# Reading the interface between a nanobody and a DUF6673 protein

The binder, a nanobody, covers a largely helical face of its target, where hydrophobic side chains lie among charged ones. That target is a DUF6673 domain-containing protein from Eubacteriales Family XIII. Incertae Sedis, possibly just one domain of it.

Target sequence: MKNITIGKETFPFDAADLAARKKYCDALDQYIEAAKPIDAKYEASDKKQRDLLEQFEGICREAYAFIDKMFGEGAAIRALGENYNIDACIGAFETLNVAINEHDNNLIEKLPKKVK

Starting binder: QVQLQESGGGLVQAGGSLRLSCAASGRTSRIFIMGWFRKAPGKEREFVAAINLLNGTTYYADSVKGRFAFSRDNAKNTVYLQMNSLKPEDTAVYYCVATRILMTSVRDRDLYDYWGQGTQVTVSS

Backbone model:
Amino acid sequence: MKNITIGKETFPFDAADLAARKKYCDALDQYIEAAKPIDAKYEASDKKQRDLLEQFEGICREAYAFIDKMFGEGAAIRALGENYNIDACIGAFETLNVAINEHDNNLIEKLPKKVK
Amino acid sequence: QVQLQESGGGLVQAGGSLRLSCAASGRTSRIFIMGWFRKAPGKEREFVAAINLLNGTTYYADSVKGRFAFSRDNAKNTVYLQMNSLKPEDTAVYYCVATRILMTSVRDRDLYDYWGQGTQVTVSS
Repeated sequence: MKNITIGKETFPFDAADLAARKKYCDALDQYIEAAKPIDAKYEASDKKQRDLLEQFEGICREAYAFIDKMFGEGAAIRALGENYNIDACIGAFETLNVAINEHDNNLIEKLPKKVK
Repeated sequence: QVQLQESGGGLVQAGGSLRLSCAASGRTSRIFIMGWFRKAPGKEREFVAAINLLNGTTYYADSVKGRFAFSRDNAKNTVYLQMNSLKPEDTAVYYCVATRILMTSVRDRDLYDYWGQGTQVTVSS
């Protein structure tokens, strides 16, 4: 069984499974659309520390929604807890991206090489 | 952890074109956004363009929309900025930038973790 560890939770995830990849793409698209108004509010602000904190809180909330879309409702709180940490939220995206890139790089290495 | 190497700068006459390249090396699977900032003499660094590497979305400063085009080589960790219809006010040092932060506030220079050395673009009249 293939797994991925996010925070203190381990979830099934197989980067070769096309249904899993489609779920990842859909969840990522939803995150990006949800982040737009949050980022637009920061861009229009005085960009003081409180404005940045509000932006980070919104980004963490949407990262939690992204994790829940990937792994089921409640997954983000189980993995990362109720207290938002921006580095932990970034880490969830990094962990998935690394797993996907490692899979895709291994697949490319198995393909016949072509002269450039 | 991540190194960015720009190339493609130079001297060009107004109305001309240049293509900037930025090659990323190191732990590049952790880079979600790449882009370009520029610094003209006496000005602050300003946003030029960015691309979300996970879904291909591009962003442009209003001053370059329609003239500059972002692209990438998916097989390489390299992004390109095609700069057309260049004007003297485009003269600047162009910096490649990258971040692990997956957010759309791509215009905020303080959120970029990695910066290249810069490449000079000079547009003469």

Every structure and outcome here is a computed prediction, untested by experiment. Numbering runs sequentially along each chain, not by an antibody scheme.

Initially, the binder's CDR1 loop meets target F93 and E94, CDR2 meets target L28 and N97, and CDR3 spans target residues including Y31, D39 and F56. Each candidate carries swaps in the binder and is compared with the incumbent, the best design so far.

## S29E+S105K

Q: Does S29E+S105K make the predicted association less stable?

A: Yes, much less. In CDR3, S105 hydrogen-bonds to target D39 and Q55, while S29 in CDR1 only grazes target N97 and V98. The candidate has no reliable pose. Long, charged side chains may fit poorly where serines sit, but either swap could be responsible.

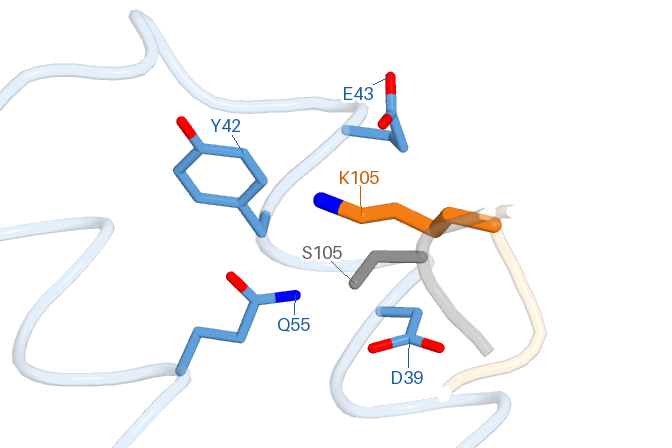
S105K near target D39, E43 and Q55, with the old side chain gray, the new one orange and target residues blue. Only one of the repeated predictions is pictured each time, with dashes for its possible hydrogen bonds; some don't hold up in repeat predictions, and the text doesn't count them.

## F32L+R107K

Q: With F32L+R107K, would the modelled binder hold on more firmly?

A: No, less firmly. F32 in CDR1 rests against target F93 and E94, whereas R107 in CDR3 hardly reaches target E43. The candidate's placement is uncertain. Losing the aromatic ring is a plausible cause, though the swaps are not separated.

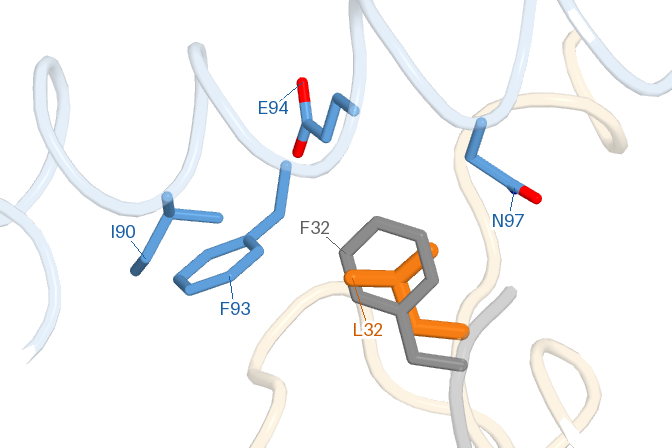
F32L near target I90, F93 and E94.

## F32L+T104N

Q: Does F32L+T104N strengthen predicted binding?

A: No, it gets far weaker. T104 in CDR3 lies against target I32, K36 and D39, hydrogen-bonding to D39 through both backbone and side chain. Changing it along with F32 alters two separate contact patches, and no dependable pose emerges.

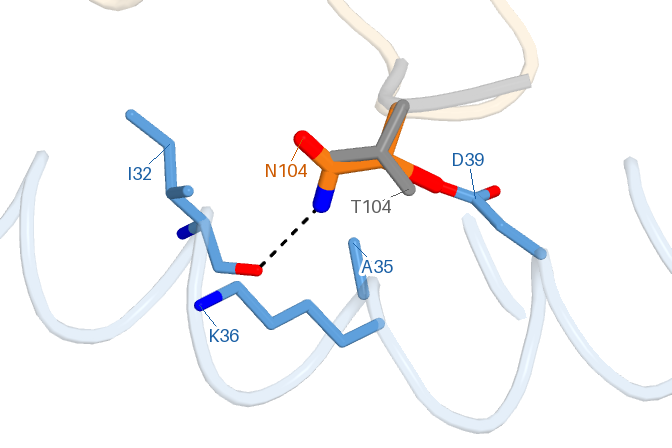
T104N near target I32, K36 and D39.

## R30N+L54F

Q: Is R30N+L54F a predicted upgrade?

A: No, a large downgrade. R30 in CDR1 only brushes target E94, while L54 in CDR2 nestles against target L28 and N97. Phenylalanine may be too bulky there, but without a trustworthy pose that remains a guess.

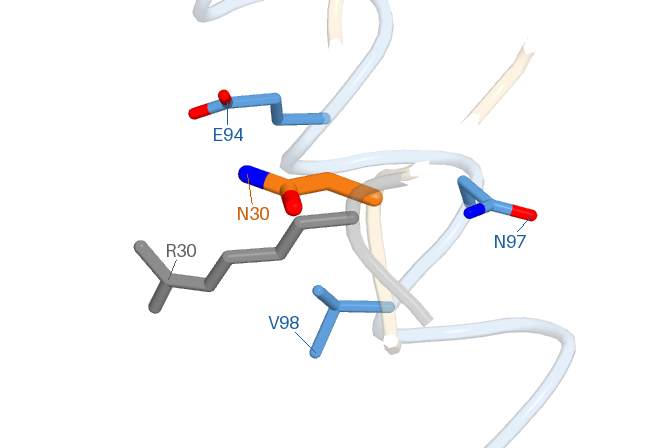
R30N, laid onto the earlier design's pose, near target E94, N97 and V98.

## T104P

Q: Does T104P destabilize the modelled complex?

A: Yes, greatly, and no convincing pose remains. Proline has neither threonine's hydroxyl nor a backbone NH, so it presumably cannot reproduce the hydrogen bonds to target D39. Its ring may also distort CDR3.

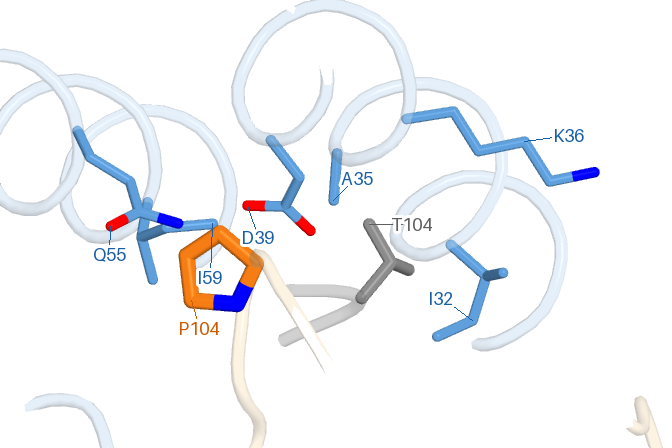
T104P, laid onto the earlier design's pose, near target I32, K36 and D39.

## N52P+R100Y

Q: Would N52P+R100Y give a firmer predicted hold?

A: No, a much looser one. N52 in CDR2 skims target I32, and R100 in CDR3 skims target I90. Such light contacts do not explain the result, and the candidate cannot be placed reliably. A change in loop shape is one possibility.

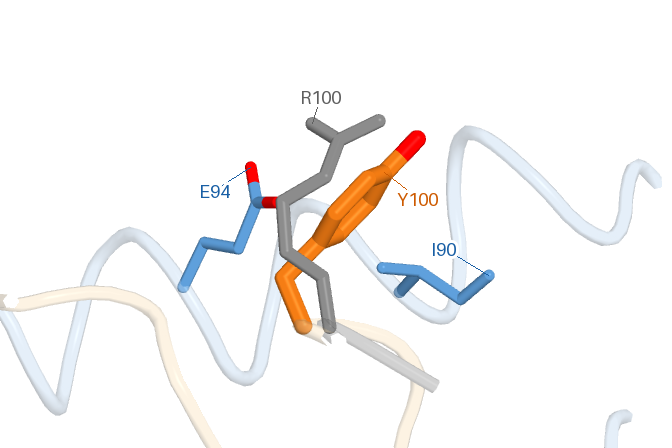
R100Y, laid onto the earlier design's pose, near target I90 and E94.

## R107K+L111F

Q: Does R107K+L111F strengthen binding in the model?

A: Yes, greatly. In CDR3, L111 has no lasting target contact, but F111 reaches target Y42, L52 and Q55. K107 gives up arginine's faint touch on target E43, and binder F32 gains target I90. The new ring plausibly covers a partly hydrophobic patch that leucine misses, though the swaps come together. Both enter the new incumbent.

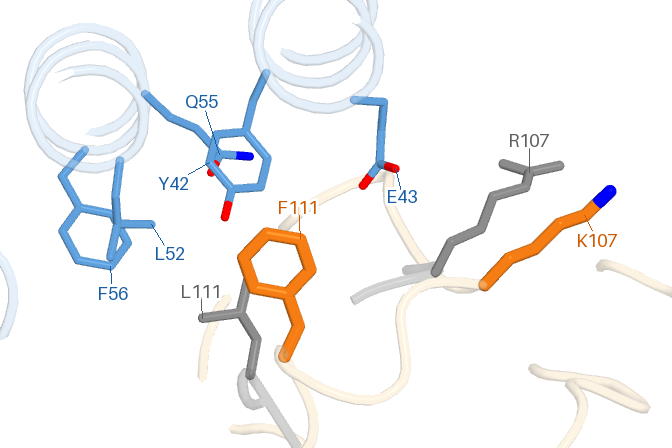
R107K+L111F near target Y42, E43, L52 and Q55.

## T104N

Q: Is T104N alone an upgrade in the predictions?

A: No, a large downgrade. Asparagine keeps the backbone hydrogen bond to target D39, but its side chain bonds to the backbone of target I32 instead of to D39. Binder R30 and L102 also lose packing on target I90 and I32, respectively. Threonine's short hydroxyl arm seems better placed for D39.

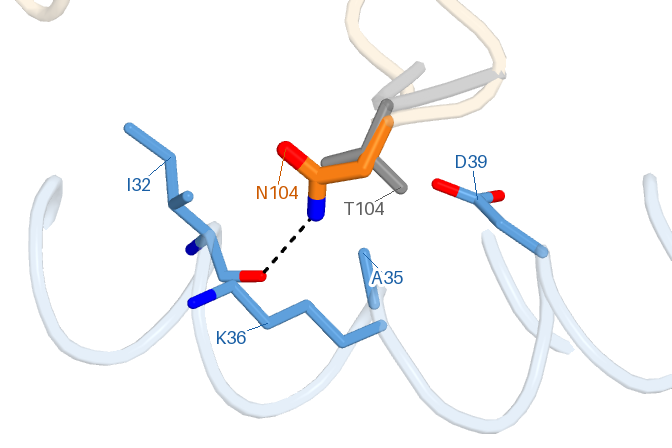
T104N near target I32, A35, K36 and D39.

## I101L+M103F

Q: Does I101L+M103F make the computed association less stable?

A: Yes, much less. In CDR3, I101 leans on target F56, and M103 on target Q55 and F56. Their replacements merely graze target I90 and D39, respectively. Binder L102 loses target I32, and S105 loses its backbone bond and packing with target D39. The loop appears to shift, perhaps because a rigid ring cannot follow methionine's flexible path.

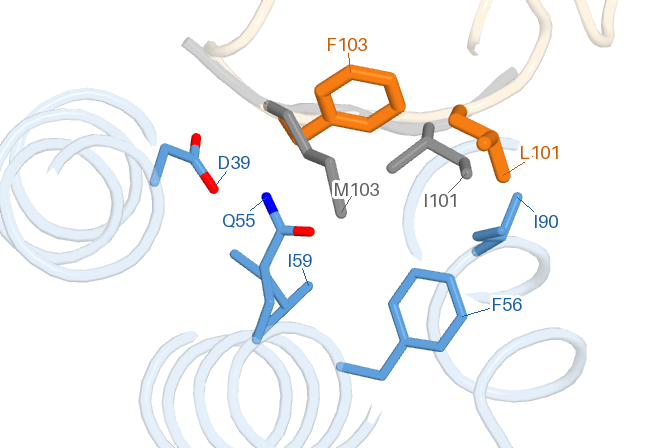
I101L+M103F near target D39, Q55, F56 and I90.

## R30N

Q: With R30N alone, would the binder be expected to hold on more firmly?

A: Yes, more firmly. In the incumbent, R30 touches target I90 and E94 and forms a salt bridge with E94. N30 keeps only the packing on E94, so the contacts do not explain the gain. The swap is carried forward. It also casts suspicion on L54F in the earlier pair, although that used a different incumbent.

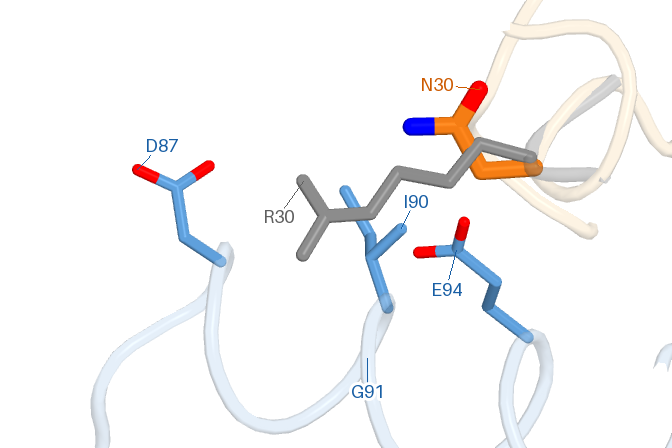
R30N near target D87, I90 and E94.

## F111S

Q: Does F111S strengthen the predicted grip?

A: No, it weakens it sharply. Serine loses the ring's contacts with target Y42, L52 and Q55. Binder L102 also loses target I32, while T104 loses target K36 and its backbone bond to target D39. This single swap supports the importance of F111, which may steady the rest of CDR3.

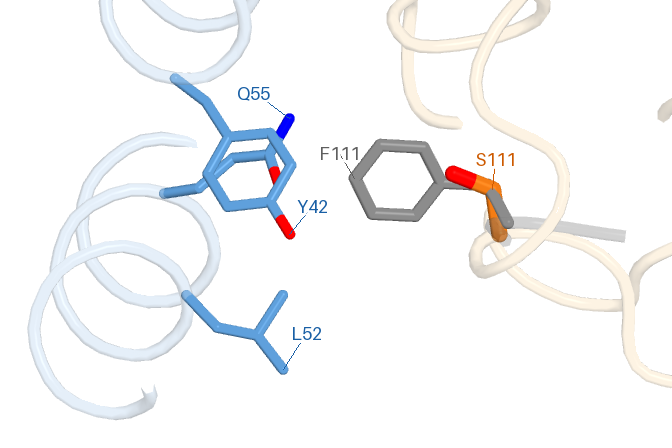
F111S near target Y42, L52 and Q55.

## L102R+S105I

Q: Is L102R+S105I an upgrade in the model?

A: No, a large downgrade, with no credible pose. L102 in CDR3 sits among target Y31, I32 and F93, its backbone bonded to Y31. S105 lies against target D39 and E43. Putting charge in the hydrophobic patch and hydrocarbon beside the acids could each be costly.

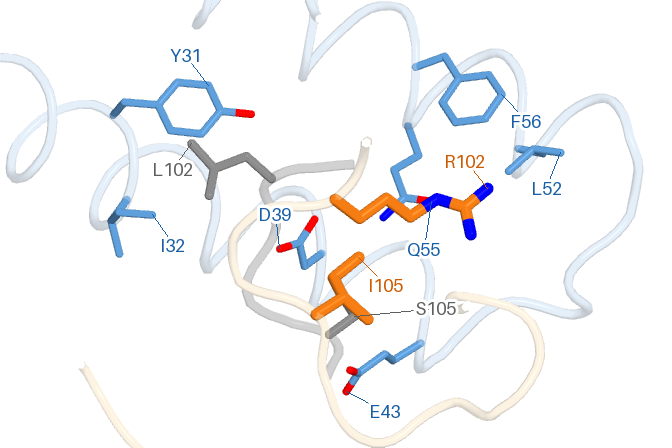
L102R+S105I, laid onto the earlier design's pose, near target Y31, I32, D39 and E43.

## F111Y

Q: Does F111Y lower the predicted stability of the complex?

A: Yes, it does. Tyrosine adds only a hydroxyl, yet keeps no steady hold on target Y42, L52 or Q55. Binder M103 gains contact with target Q55, without making up the loss. The patch seems to prefer a wholly nonpolar ring.

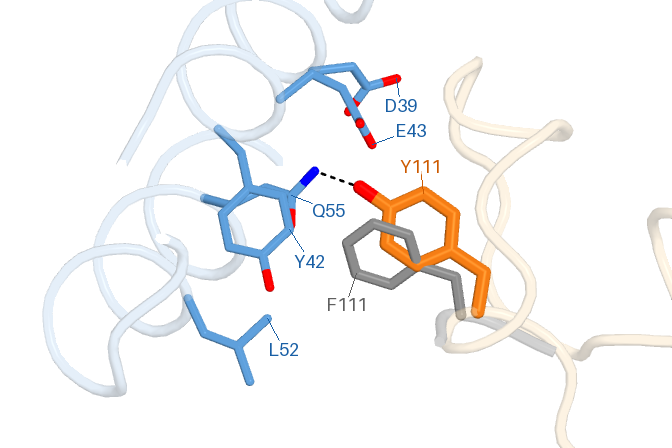
F111Y near target Y42, L52 and Q55.

## I101L+D108N

Q: Would I101L+D108N give a firmer modelled hold?

A: Yes, a firmer one. L101 rests on target F56, as isoleucine does. In CDR3, D108's salt bridge to target K47 gives way to N108 touching and hydrogen-bonding target E43. Binder S105 loses its backbone bond and packing with target D39, and F111 loses target Q55. Removing a negative charge near E43 may help, but neither swap is isolated. Both join the incumbent.

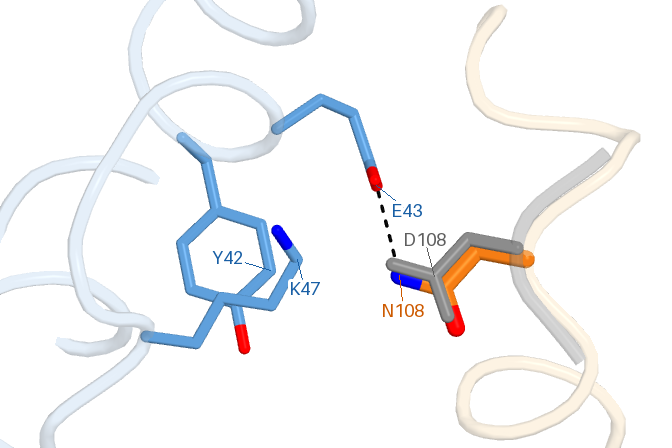
D108N near target Y42, E43 and K47.

## T104Y

Q: Does T104Y strengthen computed binding?

A: No, it gets weaker. Tyrosine adds packing on target A35 and keeps target K36 and the backbone bond to target D39, but loses the side-chain bond to D39. Binder S105 returns to D39 while dropping its hydrogen bond to target E43. As with asparagine, extra bulk apparently cannot replace threonine's well-placed hydroxyl.

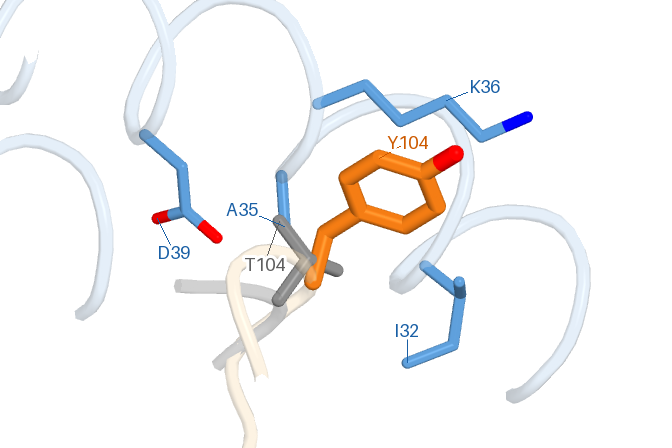
T104Y near target A35, K36 and D39.

## N30G+S105T

Q: Is N30G+S105T expected to be an upgrade?

A: No, a large downgrade. Glycine reduces position 30's packing on target E94 to a graze. T105 touches target D39 and E43 but lacks serine's hydrogen bond to E43. A floppier CDR1 or a misdirected hydroxyl could each contribute.

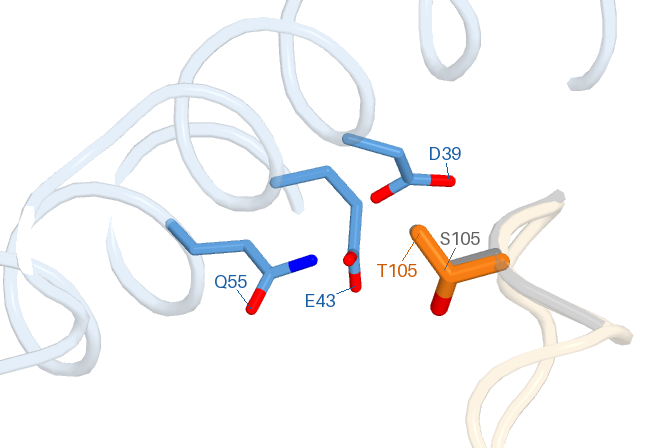
S105T near target D39, E43 and Q55.

## S29G+F32L

Q: Does S29G+F32L make the modelled association less stable?

A: Yes, far less. The incumbent's S29 hydrogen-bonds to target E94 and, through its backbone, to target N97; glycine only brushes them. Of F32's target partners I90, F93 and E94, leucine retains just F93. Binder S105 also loses its bond to target E43. Both smaller side chains probably loosen CDR1, in unknown shares.

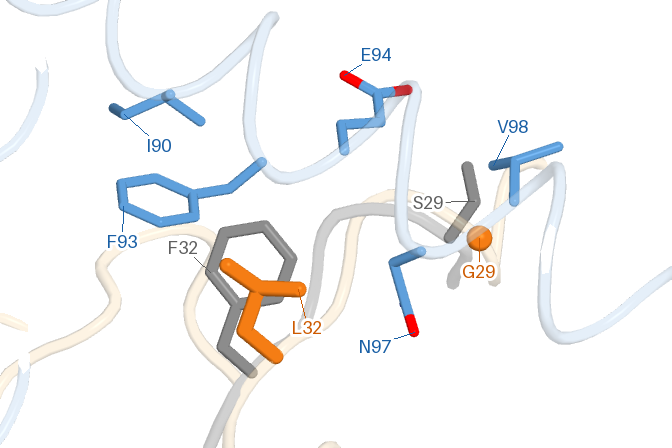
S29G+F32L near target I90, F93, E94 and N97.

## F32W+L102Y

Q: With F32W+L102Y, would the predicted hold be firmer?

A: No, much looser. Binder F32 and L102 both press on target F93, with L102 also meeting target Y31 and I32. Enlarging both may overcrowd this shared patch, but no reliable pose is available to show it.

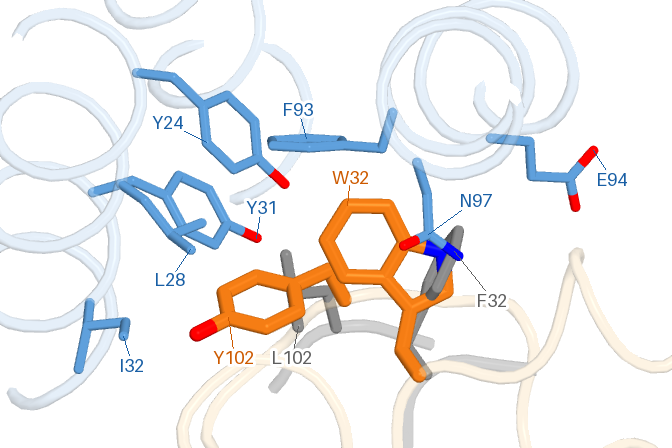
F32W+L102Y near target Y31, I32, F93 and E94.

## What this target wants from a binder

The best design carries R30N+I101L+R107K+D108N+L111F. It is predicted to bind far better than the starting nanobody, with a confidently modelled interface.

Final binder: QVQLQESGGGLVQAGGSLRLSCAASGRTSNIFIMGWFRKAPGKEREFVAAINLLNGTTYYADSVKGRFAFSRDNAKNTVYLQMNSLKPEDTAVYYCVATRLLMTSVKNRDFYDYWGQGTQVTVSS

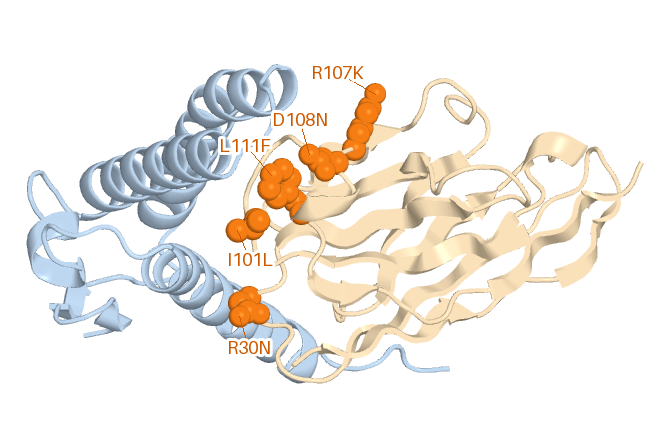
The whole final complex, with the target pale blue, the binder pale orange and side chains that differ from the start as orange spheres.

The predictions favor closely fitted hydrophobic side chains. Binder F111 covers target Y42 and L52, where leucine, serine and tyrosine make no steady contact. Binder F32 and L102 share target F93, L101 meets target F56, and L54 meets target L28. Changes at 32, 54 and 102 all fare worse, though only ever in pairs.

Beside the target's acids, the predictions favor small, neutral hydrogen-bonding side chains. The clearest case is binder T104 at target D39. Binder S105 and N108 bond to target E43, while S29 bonds to target E94 and N30 rests against it. Binder R27 and R100 add salt bridges to target E94 and D87, respectively, yet a salt bridge is not automatically worth keeping: two improved candidates each give one up.

The predictions argue most directly against replacing T104 or F111. With less certainty, they discourage glycine at binder positions 29 and 30, larger side chains at 105, and added bulk or charge against the target's Y31, I32 and F93 patch.